The target is the tRNA threonylcarbamoyladenosine biosynthesis protein TsaE from the Terrabacteria group.

Target sequence: MKELKVITKSVEETHALGEKLGAHAKPDMVFLMKGDLGAGKTCLTQGIAKGLGITRTVTSPTFTIQKLYHGRLELNHIDAYRLEGVHQDLGFDEYLTDGGLTVIEWSQFVPDLVPEEYLSISIRLLEESDREFTMTANGAEYEQLLEEIR

Starting minibinder sequence: GYLAHYRREYGSRAGIAAALERTKRHLVVVKEWMAEVQDQLANSSDGRKRARYQAVIAKLAKIIEQIKEKIRQLKQALRE

Backbone model:
Amino acid sequence: MKELKVITKSVEETHALGEKLGAHAKPDMVFLMKGDLGAGKTCLTQGIAKGLGITRTVTSPTFTIQKLYHGRLELNHIDAYRLEGVHQDLGFDEYLTDGGLTVIEWSQFVPDLVPEEYLSISIRLLEESDREFTMTANGAEYEQLLEEIR
Amino acid sequence: GYLAHYRREYGSRAGIAAALERTKRHLVVVKEWMAEVQDQLANSSDGRKRARYQAVIAKLAKIIEQIKEKIRQLKQALRE
């Protein structure tokens, strides 16, 4: 399936969705997180980390740009917010092919980092603080992932 | 001179001054990223990961020197 929409009504449900994604992630997958500040990108990533068996507290890497976590796959959590207007190749591509899972927030600021195949996750705030996650598969491996978490 | 060169790219002395300030901010961001990768290297014993971090550090060192040279040229352009 090429698209899956999920509505969550709590932090716990968002974590559960992330846990499914993390449990079914495969080496060298890339997830692109889209949504406004405070929409739930880090909350979903905390769930993904749990699904990978990561026990460290996952926090937003906005100021550090990147954080690495050890789990079933290495989680490479990138936030490109501070990279707006920085066009130099900063070597982030070295992290994309080492068998881990890469999660990128604000990927529009690093378009050269976006591979041909990826999972796009768009988060929209709804009424009553509910969240709508629209997950769009770009590539057969990601279509399979969406089937596995449905 | 540098003024003629950068005036073509940035339109005016005011444009060159704005470019200088943006370039200084980019230098800060790249230096902070390099410090993070240096910390990753210091805390890793995995040979493949260490090689990755060293390759990124080498790339960033070159970029930092290029940004510093651009800052020097923009400052010189404003003095001309």

All structures and effects on binding described here are computed predictions, not measurements.

## Variant 1: p.Lys59His

Lys59, in binder helix 3, lies against target Asp89 and forms a salt bridge with it. Does p.Lys59His improve predicted recognition of the target?

Prediction: No, recognition worsens sharply. The variant cannot be placed reliably on the target, so its contacts are unknown. Histidine is shorter than lysine and mostly uncharged, which probably costs the salt bridge. The starting design remains the parent.

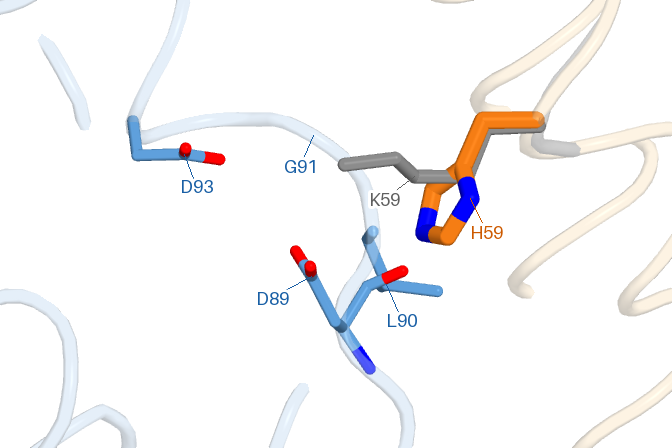
The p.Lys59His variant laid onto the parent's pose, with the old side chain gray, the new one orange, and target Asp89, Leu90, Gly91 and Asp93 blue. Throughout, dashed lines are the polar contacts of just the one model drawn; only those that persist from model to model count as bonds in the text.

## Variant 2: p.Lys59Gln

The same binder lysine, paired with target Asp89, becomes glutamine. What's the computed verdict on p.Lys59Gln?

Prediction: Unfavourable, with much weaker binding, and the parent keeps Lys59. Again no dependable arrangement emerges. Glutamine can donate hydrogen bonds but has no charge, suggesting that polarity alone is insufficient beside this acidic loop.

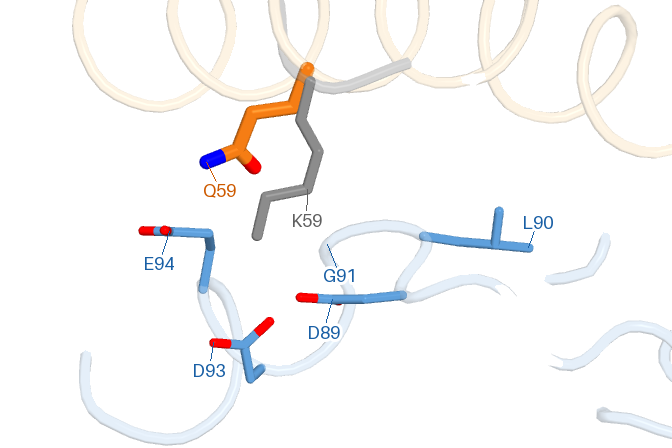
The p.Lys59Gln variant laid onto the parent's pose, with target Asp89, Asp93 and Glu94.

## Variant 3: p.Gln40Ile

Gln40, in binder helix 2, hydrogen-bonds to target Gln66 and Tyr95 and touches Leu68. Is predicted binding lost with p.Gln40Ile?

Prediction: Yes, binding declines, so Gln40 stays. The new contacts are uncertain, but an isoleucine side chain can make neither hydrogen bond, which is the likely cost.

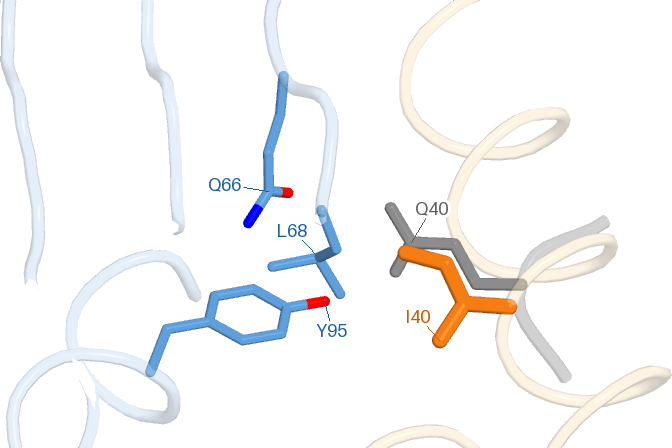
Replacement p.Gln40Ile with target Gln66, Leu68 and Tyr95.

## Variant 4: p.Glu36His

Glu36, in binder helix 2, only grazes target Thr64 and Gln66. Does p.Glu36His improve modelled recognition of the target?

Prediction: Yes, recognition improves greatly, and this variant becomes the parent. His36 hydrogen-bonds to both the backbone and the side chain of target Gln66, plausibly anchoring helix 2 to that strand. Elsewhere, binder Lys59 gains a salt bridge with target Asp93 and binder Ile67 meets target Gln88, while binder Gln40 loses touch with target Leu68.

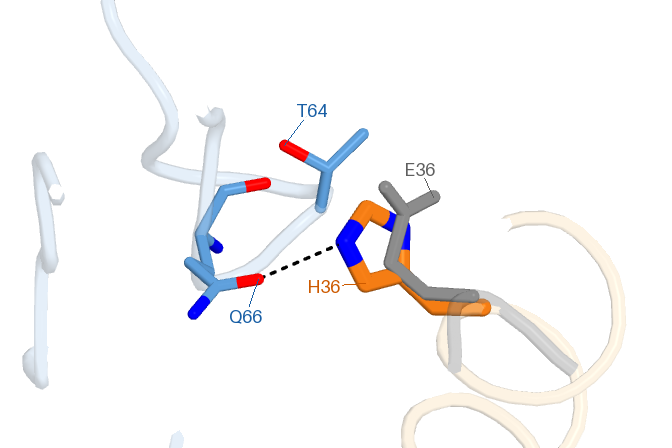
Replacement p.Glu36His with target Thr64 and Gln66.

## Variant 5: p.Ala55Arg

Ala55, in binder helix 3, scarcely reaches target Glu94. What's the predicted verdict on p.Ala55Arg?

Prediction: Favourable: binding improves. Arg55 rests against target Glu94 and forms a salt bridge with it, and binder Arg52 gains contact with target Asp98. Arginine's length and positive charge appear to engage a carboxylate that alanine leaves unused. The new parent carries His36 and Arg55.

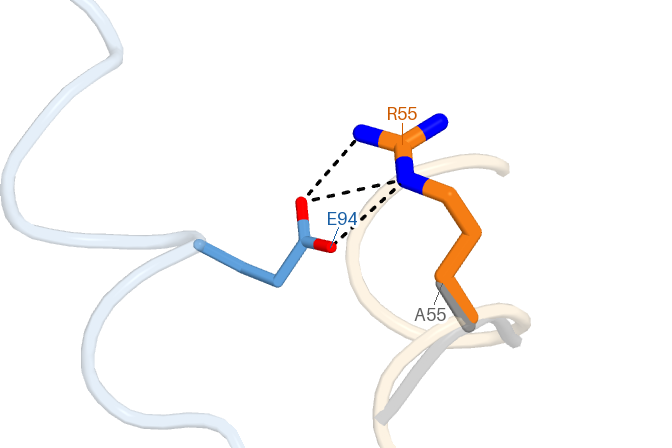
Replacement p.Ala55Arg with target Glu94.

## Variant 6: p.Lys59Glu

Binder Lys59 now forms salt bridges with both Asp89 and Asp93 of the target. Is modelled binding lost with p.Lys59Glu?

Prediction: Yes, binding declines steeply, and the parent is unchanged. No trustworthy placement is found, but glutamate would presumably repel both aspartates. Together with the histidine and glutamine results, this points to a need for positive charge here.

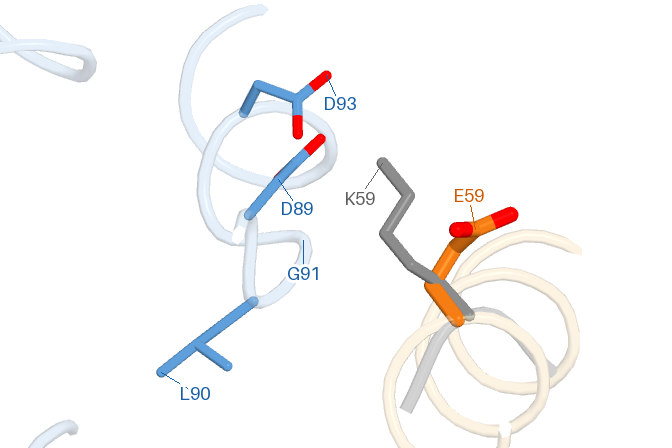
The p.Lys59Glu variant laid onto the parent's pose, with target Asp89, Leu90, Gly91 and Asp93.

## Variant 7: p.Arg52Val

Arg52, in binder helix 3, forms salt bridges with target Glu74 and Asp98 and lies along Glu94, Tyr95 and Asp98. Does p.Arg52Val confer improved predicted recognition?

Prediction: No, recognition worsens, so Arg52 stays. Val52 touches only target Glu94, and losing both salt bridges is the likely cause. Further along the helix, binder Arg55 fits less closely against target Glu94, binder Lys59 loses its bridge to target Asp93, and binder Ile67 leaves target Gln88.

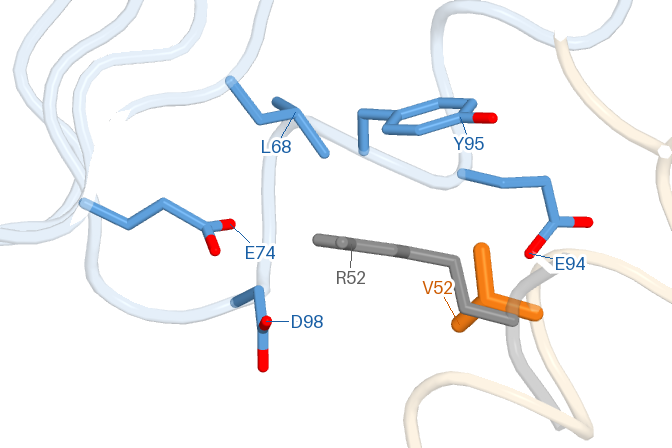
Replacement p.Arg52Val with target Glu74, Glu94, Tyr95 and Asp98.

## Variant 8: p.Leu60Tyr

Leu60, in binder helix 3, makes a hydrophobic contact with Leu90 in a target loop. What's the computed verdict on p.Leu60Tyr?

Prediction: Unfavourable, with far weaker binding, and Leu60 is retained. The modelled complex is too uncertain to supply contacts. Tyrosine's larger, rigid ring may not fit where the two leucines meet.

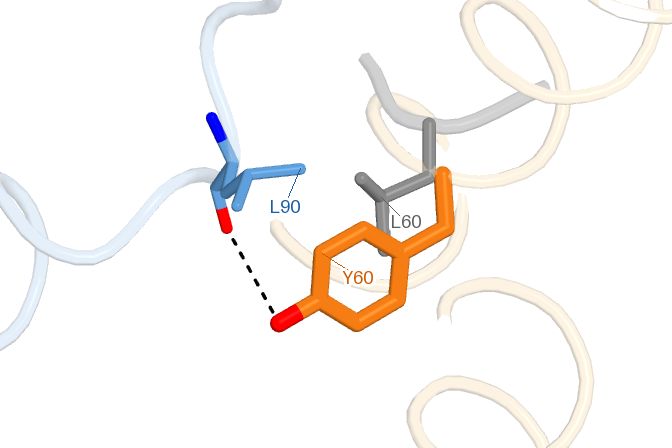
Replacement p.Leu60Tyr with target Leu90.

## Variant 9: p.Arg52Phe

An aromatic ring takes the place of binder Arg52, the salt-bridge partner of target Glu74 and Asp98. Is predicted binding lost with p.Arg52Phe?

Prediction: Yes, binding declines markedly, and the parent stands. Phe52 still contacts target Glu94 and Tyr95 but forms no salt bridges. Binder His36 also loses its bond to the target Gln66 backbone, binder Arg55 its close fit with target Glu94, and binder Lys59 its bridge to target Asp93. As with valine, nonpolar contact seems unable to substitute for charge.

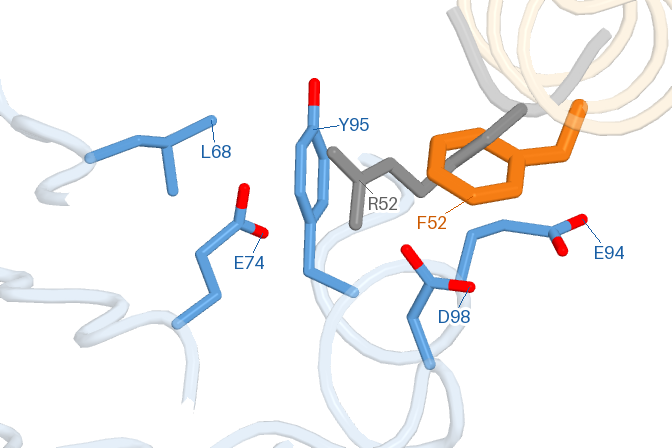
Replacement p.Arg52Phe with target Glu74, Glu94, Tyr95 and Asp98.

## Variant 10: p.Arg55Asp

Binder Arg55 leans on target Glu94 and pairs with its charge. Does p.Arg55Asp improve computed recognition of the target?

Prediction: No, recognition becomes much worse, so Arg55 is kept. The variant has no convincing position on the target. Aspartate probably turns an attraction to target Glu94 into a repulsion.

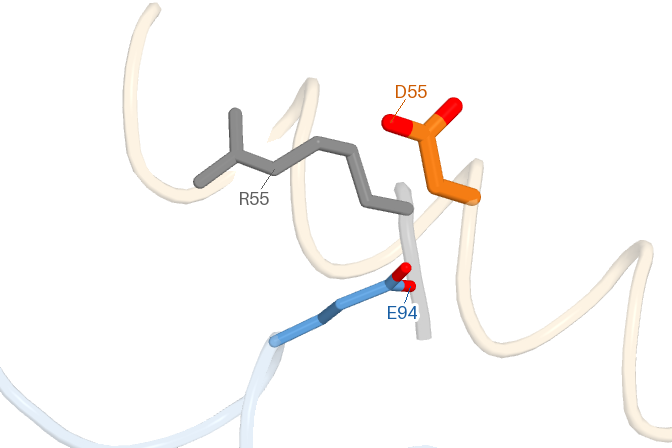
Replacement p.Arg55Asp with target Glu94.

## Variant 11: p.Arg55His

The same binder arginine, bridged to target Glu94, becomes histidine. What's the predicted verdict on p.Arg55His?

Prediction: Unfavourable, with weaker binding, and the parent keeps arginine. His55 touches and hydrogen-bonds to target Glu94, which is probably worth less than a charge pair. Binder Arg48, Arg52 and Lys59 also lose salt bridges to target Asp98, Glu74 and Asp93, respectively.

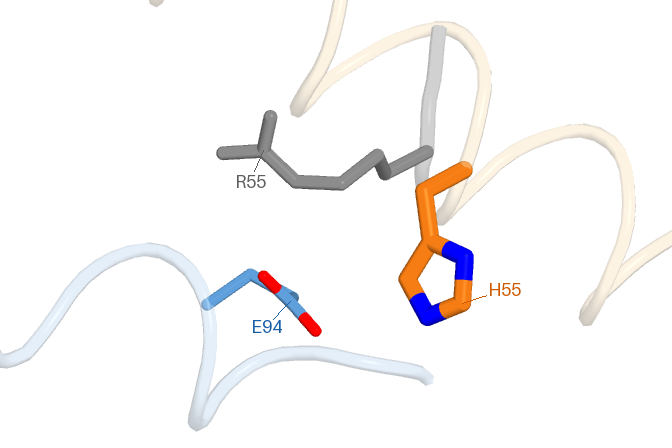
Replacement p.Arg55His with target Glu94.

## Variant 12: p.Glu32Asp

Glu32, in binder helix 2, forms a salt bridge with target Arg82. Is computed binding lost with p.Glu32Asp?

Prediction: No, it's essentially preserved. Asp32 sits against target Arg82 and maintains the bridge, so either length of acidic side chain seems to serve. Binder Trp33 gains contact with target Ile65, while binder Arg52 fits less closely against target Asp98 and binder Ile67 leaves target Gln88. With no clear gain, the parent keeps Glu32.

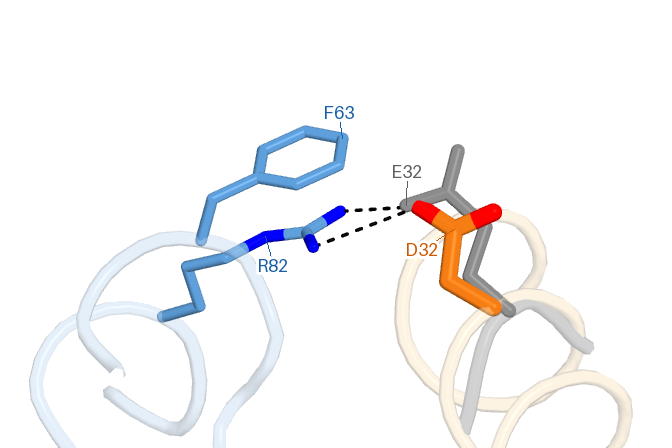
Replacement p.Glu32Asp with target Phe63 and Arg82.

## Variant 13: p.Ile63Ala

Ile63, in binder helix 3, rests on target loop residues Gln88 and Leu90. Does p.Ile63Ala confer improved modelled recognition?

Prediction: Yes, recognition improves, and Ala63 joins His36 and Arg55 in the parent. Ala63 touches only target Gln88. Binder His26 gains a hydrogen bond to the target Glu84 backbone, and binder Val56 and Lys59 reach target Tyr95 and Gly91, respectively, although binder Trp33 loses its packing against target Leu90. The smaller side chain may let the loop settle more comfortably against the binder.

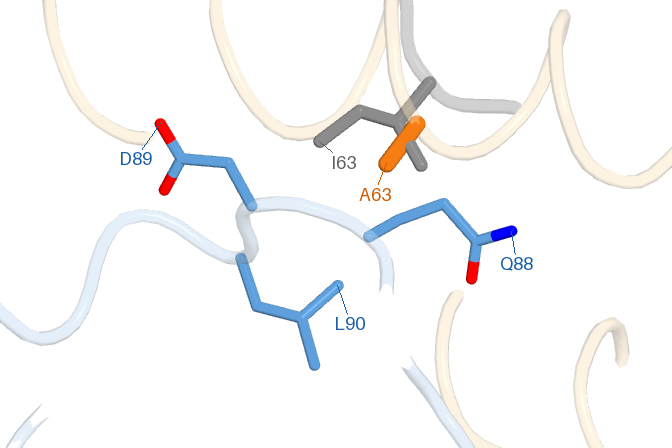
Replacement p.Ile63Ala with target Gln88, Asp89 and Leu90.

## Variant 14: p.Val56Gln

Val56, in binder helix 3, nestles among target Gly91, Glu94 and Tyr95. What's the computed verdict on p.Val56Gln?

Prediction: Unfavourable, with much weaker binding, so Val56 stays. Gln56 hydrogen-bonds to target Gln66, Tyr95 and the Leu90 backbone, and touches Gly91 and Tyr95. Binder Val29 and Trp33 also reach target Ile65. However, Trp33 loses its own bond to the target Leu90 backbone and its contact with target Tyr95, and binder His36 loses its bond to the target Gln66 backbone. Glutamine appears to make its bonds at the expense of more valuable ones nearby.

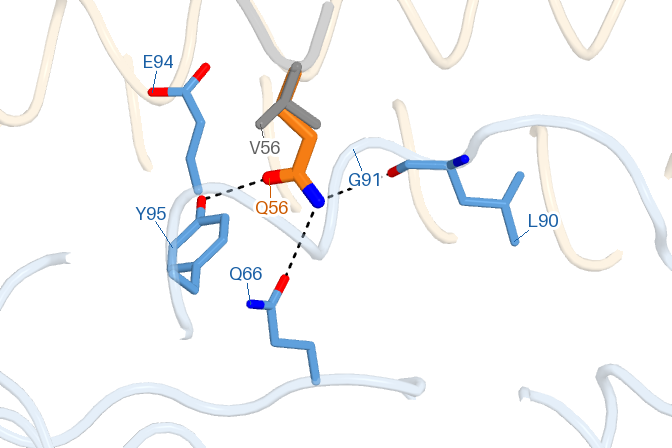
Replacement p.Val56Gln with target Gln66, Leu90, Gly91, Glu94 and Tyr95.

## Variant 15: p.Leu60Trp

Binder Leu60 still lies against target Leu90. Is predicted binding lost with p.Leu60Trp?

Prediction: Yes, binding declines sharply, and the parent is unchanged. Trp60 touches target Leu90 and hydrogen-bonds to its backbone. Binder Trp33 loses its bond to that backbone and its contact with target Tyr95, and binder Gln40 loses its bond to target Gln66. Taken with the tyrosine result, this suggests that a large ring here crowds the interface.

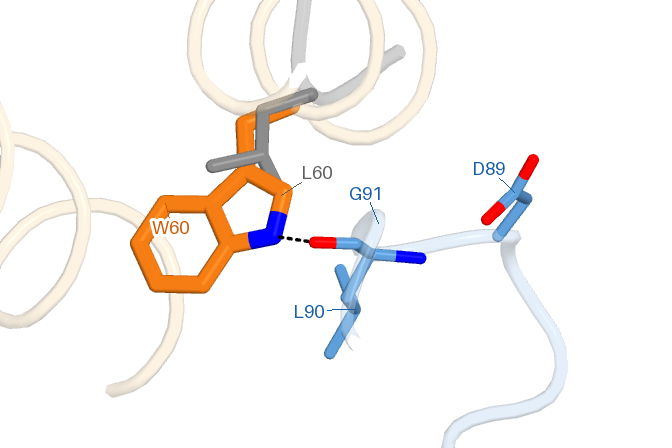
Replacement p.Leu60Trp with target Asp89, Leu90 and Gly91.

## Variant 16: p.Arg48Pro

Arg48, early in binder helix 3, forms a salt bridge with target Asp98. Does p.Arg48Pro improve predicted recognition of the target?

Prediction: No; recognition is about the same, and the parent keeps Arg48. Pro48 makes no consistent contact with the target. The bridge may be dispensable because binder Arg52 also pairs with target Asp98, and proline is often tolerated near the start of a helix.

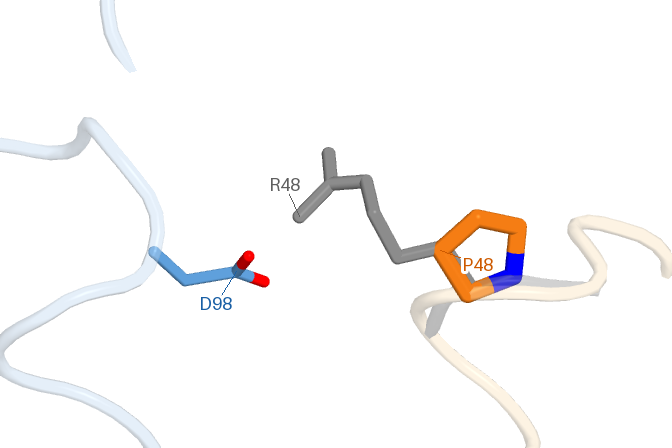
Replacement p.Arg48Pro with target Asp98.

## The best design and what the predictions favour

The best design is variant 13, p.Glu36His/p.Ala55Arg/p.Ile63Ala relative to the start. Its predicted binding is far better than the starting design's, and its interface is modelled with confidence.

Final sequence: GYLAHYRREYGSRAGIAAALERTKRHLVVVKEWMAHVQDQLANSSDGRKRARYQRVIAKLAKAIEQIKEKIRQLKQALRE

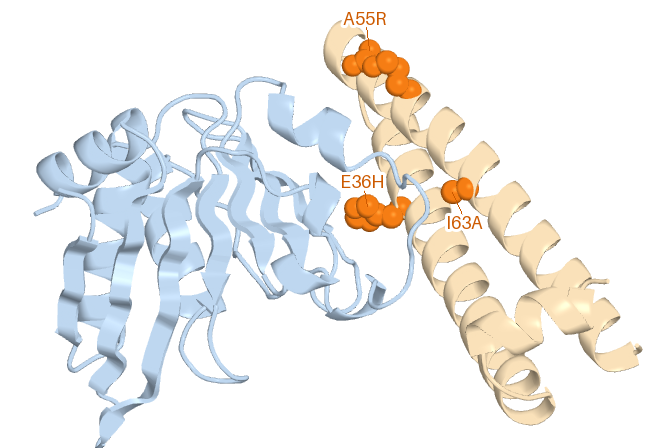
The whole final complex, with the target pale blue, the binder pale orange, and the side chains of p.Glu36His/p.Ala55Arg/p.Ile63Ala as orange spheres.

The predictions favour long, positively charged side chains along binder helix 3, facing the target's acidic surface: Arg52 for target Glu74 and Asp98, Arg55 for target Glu94, and Lys59 for target Asp89, Asp93 and Glu94. The charge at binder position 48 appears optional.

On binder helix 2, they favour hydrogen-bonding groups: His26 for the target Glu84 backbone, His36 for the target Gln66 backbone, and Gln40 for target Gln66 and Tyr95. Either glutamate or aspartate at binder position 32 suits target Arg82. Binder Trp33, though never replaced, appears central, bonding to the target Leu90 backbone and lying against target Gln66, Phe92 and Tyr95.

Against the target stretch from Gln88 to Tyr95, the predictions favour small or medium aliphatic side chains on the binder: Val56, Leu60 and Ala63. They disfavour removing or reversing the positive charge at binder positions 52, 55 and 59, placing isoleucine at 40, and introducing glutamine at 56 or large rings at 60, even where the newcomer makes hydrogen bonds of its own.